A leucine near the end of a helix marks this site on the target, a response regulator. With an alanine beside it and two isoleucines from a neighbouring helix, it forms a hydrophobic patch edged by charged and polar side chains. The binder is a nanobody. Every structure and outcome here comes from prediction, and no affinity has been measured.

Target: MTYTMLIVDDSRVSRLMIRTLVATQRPHWHFLEASNTQEAIDHAIRESIQLAAMDLNTSSIDGFEAARQLHALQDDTKIVLLTANVEQSVRERAQHAQLHFIGKPVTEQTVADMLAIAEG

Starting nanobody: QVQLVESGGGLVQAGGSLRLSCAASGFDGRVWRMEWYRQAPGKEREGVARIVDDGHGTRYADSVKGRFTISRDNAKNTVYLQMNSLKPEDTAVYYCNVVIVLVNYRVEEYWGQGTQVTVSA

That leucine is Leu73. In the starting model, the binder's Trp32 in CDR1 lies against it and Ile45, while Val99 in CDR3 covers the target's Ala72. In CDR2, Arg50 and Arg59 pair with the target's Asp75 and Asp76. Each round makes substitutions in the parent, meaning the best design so far.

Round 1 makes Y105H in CDR3, where the tyrosine rests on the target's Gln38 and Asp42. The modelled interface is essentially unchanged, and the parent stays. Histidine hydrogen-bonds to Asp42, but the binder's Val107 loses contact with the target's Ile41, so gain and loss may cancel.

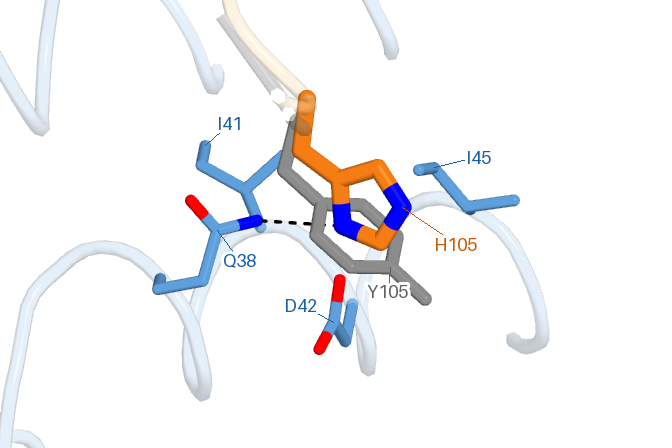
Y105H, with the old side chain gray, the new one orange, and target residues Gln38, Ile41, Asp42 and Ile45 blue. Dashes in these pictures mark polar contacts in a single prediction; only those that persist from model to model count as bonds in the text.

Round 2 tries V107K. This CDR3 valine nestles among the target's Ile41, Gln69 and Leu73, with backbone hydrogen bonds to Arg68 and Gln69. The modelled interface deteriorates sharply, and no reliable pose emerges. A long, charged side chain probably fits poorly in this largely nonpolar spot.

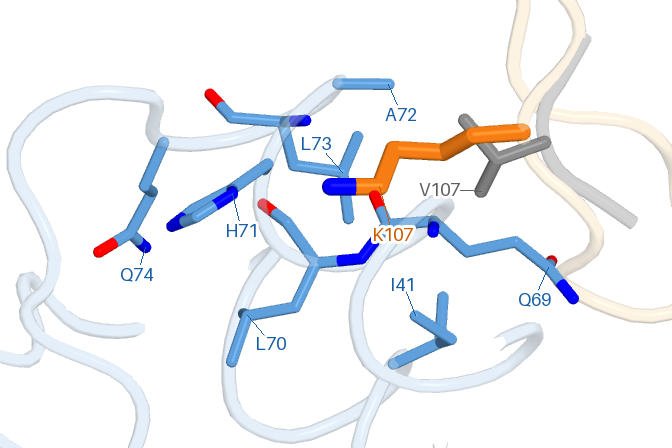
V107K overlaid on the parent's pose, near target Ile41, Gln69 and Leu73.

Next door, round 3 tests R106P, removing an arginine that forms a salt bridge with the target's Glu65 but also sits near the positive Arg68. The modelled interface holds level, so arginine stays. Proline only grazes Gln69; elsewhere the binder's Glu108 pairs with Arg68 and Val107 slips off Ile41, apparently an even trade.

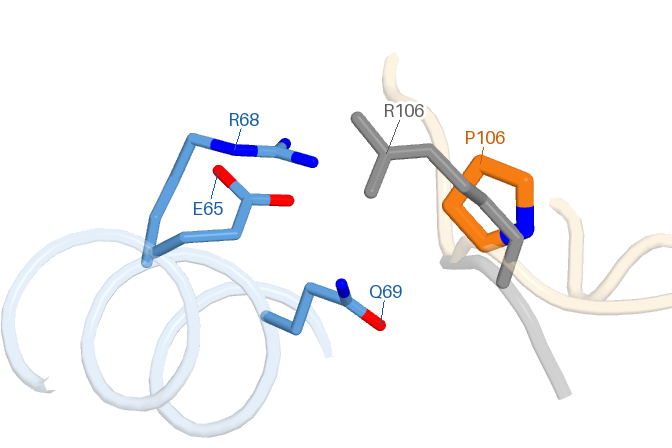
R106P beside target Glu65, Arg68 and Gln69.

Round 4, R106K, keeps the positive charge near Glu65 and Arg68. It makes little difference to the modelled interface and is not kept. Lysine just brushes Gln69, and losing both the attraction and the repulsion may leave the balance where it was.

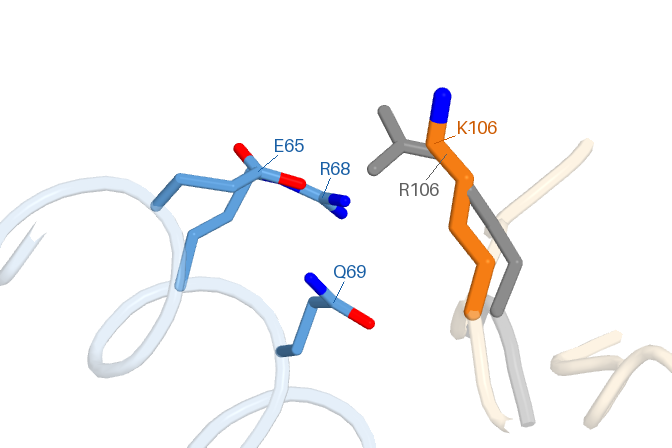
R106K beside target Glu65, Arg68 and Gln69.

In round 5, R30E reverses the charge of a CDR1 arginine that lightly touches the target's Ile45. The modelled interface deteriorates. There is no dependable pose to inspect, but glutamate may be a poor neighbour for an isoleucine flanked by the acidic Asp42 and Glu47.

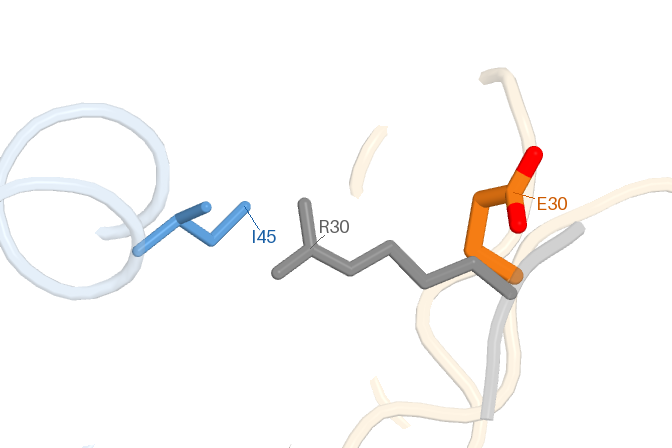
R30E near target Ile45.

Round 6 puts V107H in place of the valine seated against Ile41, Gln69 and Leu73. A large deterioration of the modelled interface follows, leaving the nanobody's placement uncertain. The polar ring is plausibly too wide for the space.

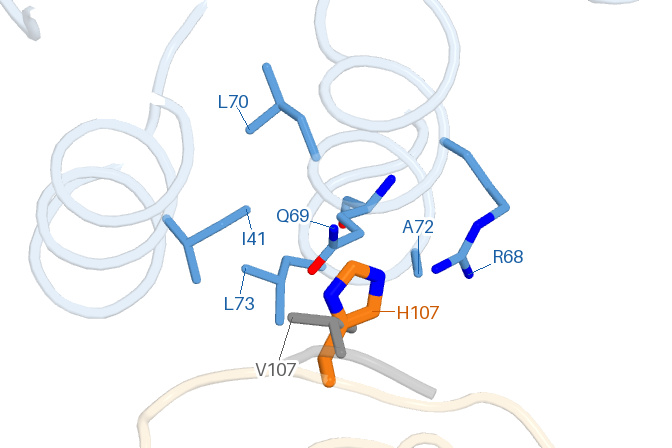
V107H overlaid on the parent's pose, near target Ile41, Gln69 and Leu73.

Round 7 combines D54R, at a CDR2 aspartate with no stable target contact, and Y105R, at the tyrosine over Gln38 and Asp42. The modelled interface improves, and this design becomes the parent. Arg105 keeps the packing against Gln38 and adds a salt bridge to Asp42, while Arg54 finds no steady partner. The salt bridge is the likelier explanation, though the two substitutions are not tested separately.

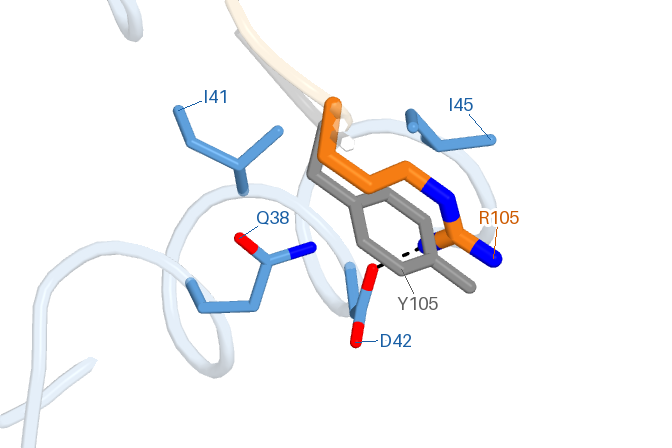
Y105R with target Gln38, Ile41, Asp42 and Ile45.

Round 8 makes L102Y, at a CDR3 leucine that has no consistent contact with the target. Here the modelled interface improves, and the tyrosine is carried forward. It makes no lasting contact either. The binder's Arg106 disengages from both Glu65 and Arg68, and its Glu108 comes near the like-charged Glu65. These contacts do not explain the gain.

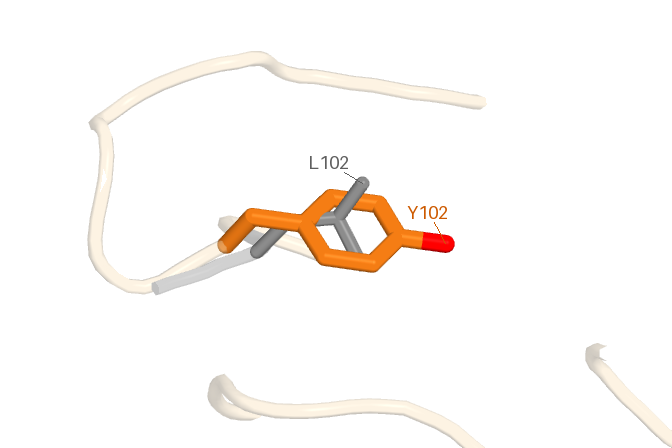
L102Y, with no target residue close enough to draw.

V52N, in round 9, changes a CDR2 valine that also lacks a steady partner. The modelled interface is much the same, and valine remains. Asparagine engages nothing consistently, which probably accounts for the indifference.

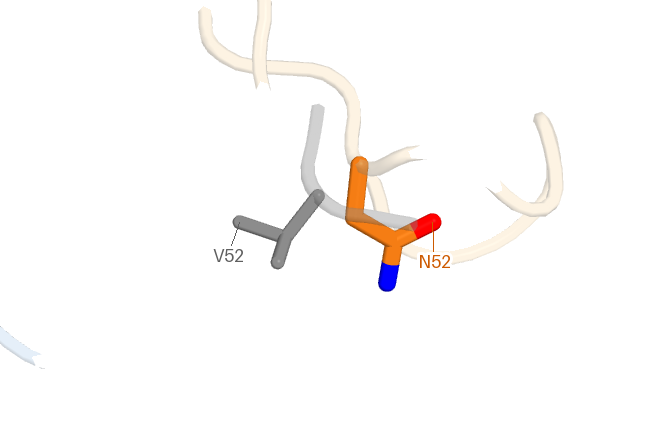
V52N, with no target residue within drawing range.

Round 10 pairs R30G with R106P, replacing arginines that now only skim the target's Ile45 and Gln69, respectively. The modelled interface deteriorates severely, with no trustworthy pose. Proline was tolerated in the starting design, so suspicion falls on glycine, which removes a side chain and may loosen CDR1. The parent has changed since then, however, and either substitution or both could be responsible.

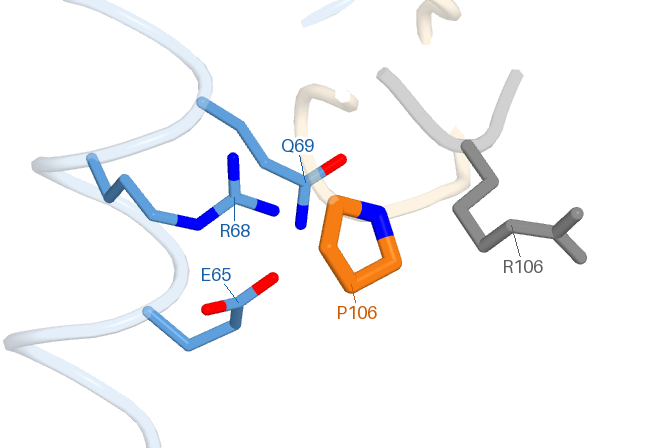
R106P overlaid on the parent's pose, near target Glu65, Arg68 and Gln69.

Round 11 tries R54W, where the parent's arginine makes glancing contact with Ile45. The modelled interface neither improves nor deteriorates appreciably, so Arg54 stays. Yet tryptophan lies against the target's Glu47, Ser48 and Gln74, and the binder's Arg59 regains its lapsed salt bridge to Asp76. Extra contact at this edge seems to add little.

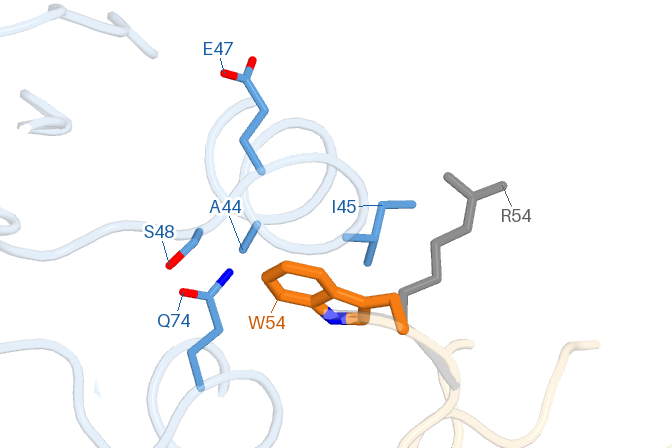
R54W with target Ile45, Glu47, Ser48 and Gln74.

Round 12 repeats V107H in the current parent, whose valine still meets Ile41, Gln69 and Leu73. Again the modelled interface deteriorates greatly and the pose is unresolved. The intervening substitutions appear to have made no room for histidine.

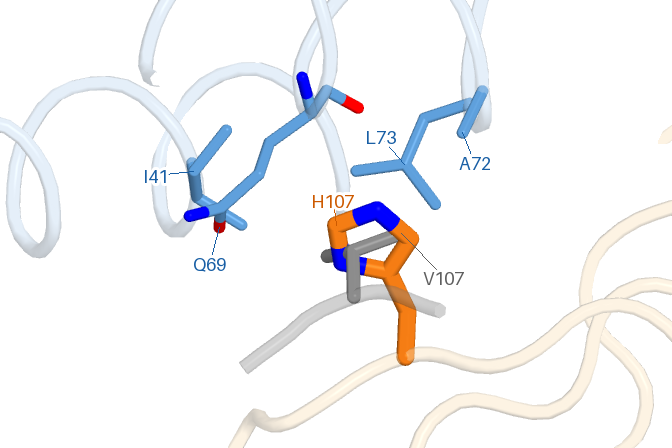
V107H near target Ile41, Gln69, Ala72 and Leu73.

Round 13 offers the same target residues a wholly nonpolar ring, with V107F. The modelled interface deteriorates steeply, and no convincing pose is found. Hydrophobicity alone seems insufficient, which points to valine's small, branched shape.

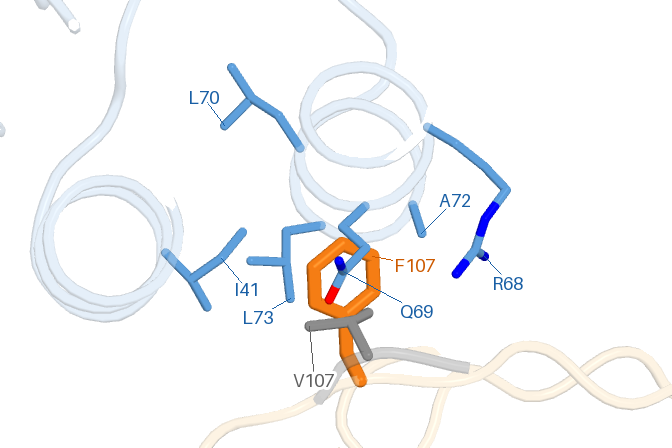
V107F overlaid on the parent's pose, near target Ile41, Gln69 and Leu73.

In round 14, R106S and V107Y replace both the arginine brushing Gln69 and the closely packed valine. The result is a major deterioration of the modelled interface, without a settled pose. Tyrosine's bulk would fit the pattern at position 107, although serine's share cannot be separated.

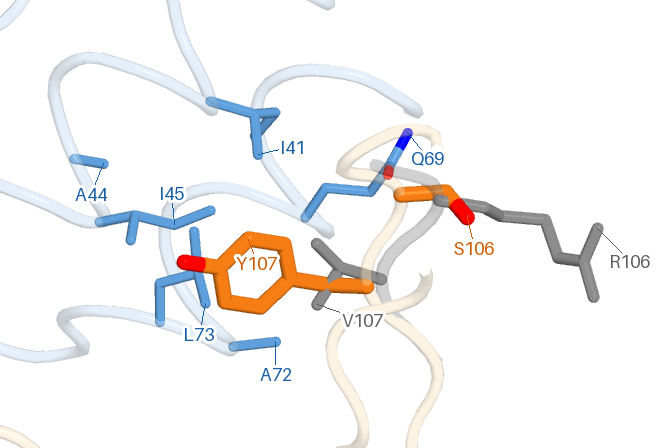
V107Y and R106S overlaid on the parent's pose, near target Ile41, Gln69 and Leu73.

Round 15 changes only that arginine at the edge of Gln69, with R106H. The modelled interface hardly shifts, and the parent stands. Histidine makes faint contact with Glu65, Arg68 and Gln69, consistent with a position whose side chain contributes little.

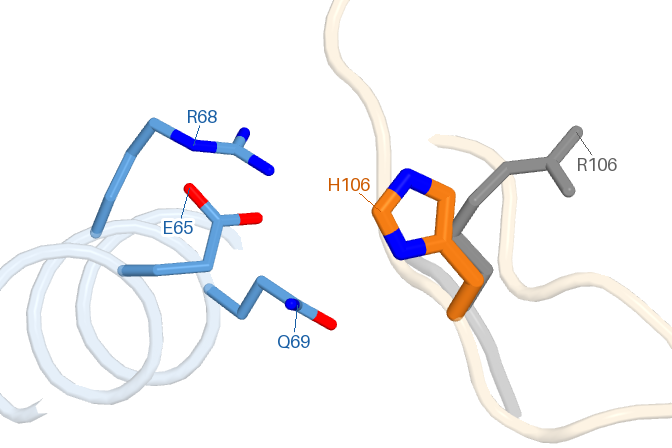
R106H beside target Glu65, Arg68 and Gln69.

Round 16 makes R30F, at the CDR1 arginine that just reaches Ile45. The modelled interface improves, and phenylalanine is kept. Its ring settles against Ile45, which Trp32 also covers. A nonpolar face probably suits this isoleucine better than either arginine or glutamate does.

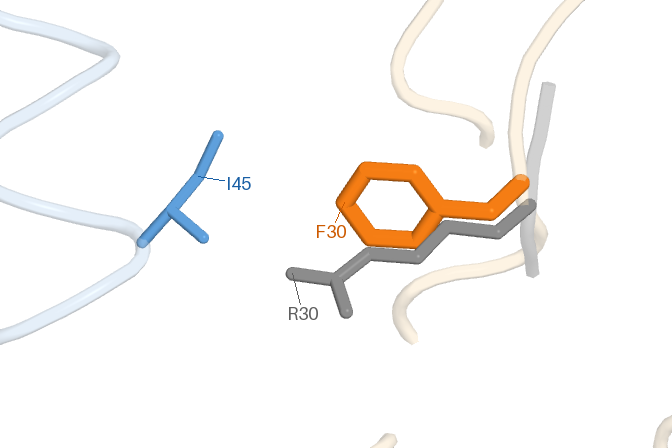
R30F near target Ile45.

This design is the best overall. It carries R30F, D54R, L102Y and Y105R, and its modelled interface is greatly improved over the start, though predicted with only moderate confidence.

Final nanobody: QVQLVESGGGLVQAGGSLRLSCAASGFDGFVWRMEWYRQAPGKEREGVARIVDRGHGTRYADSVKGRFTISRDNAKNTVYLQMNSLKPEDTAVYYCNVVIVYVNRRVEEYWGQGTQVTVSA

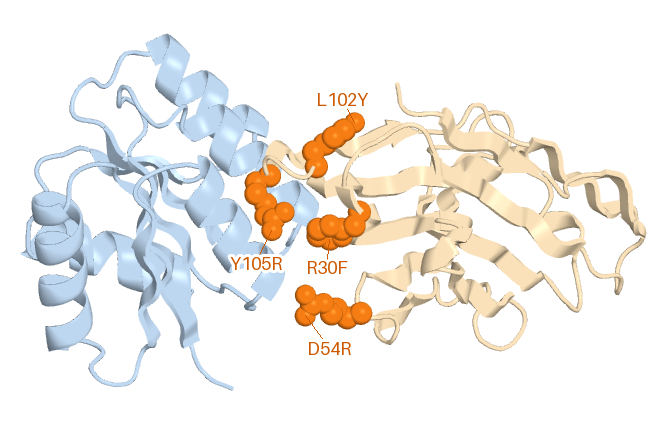
The final complex, with the target pale blue, the binder pale orange and side chains that differ from the start as orange spheres.

The predictions favor a binder that covers the target's hydrophobic patch with side chains sized to each spot. Aromatics suit CDR1, with Phe30 on Ile45 and Trp32 across Ile45 and Leu73. In CDR3, Val99 covers Ala72, and Val107 fits among Ile41, Gln69 and Leu73 while making backbone hydrogen bonds to Arg68 and Gln69. Trp32 and Arg33 also hydrogen-bond to the target's backbone at Leu73 and Ala72.

Around the patch, the models favor complementary charges: the binder's Arg105 with Asp42, Arg50 with Asp75, and Glu108 with Arg68, despite the nearby Glu65. Binder positions 32, 33, 50, 99 and 108 are never varied, so their roles rest on modelled contacts alone. Tyr102 is favored for no evident reason, while the single substitutions at 52, 54 and 106 change little. The predictions argue against glutamate at binder position 30, possibly glycine there too, and above all against long, charged or ring-bearing side chains in place of Val107.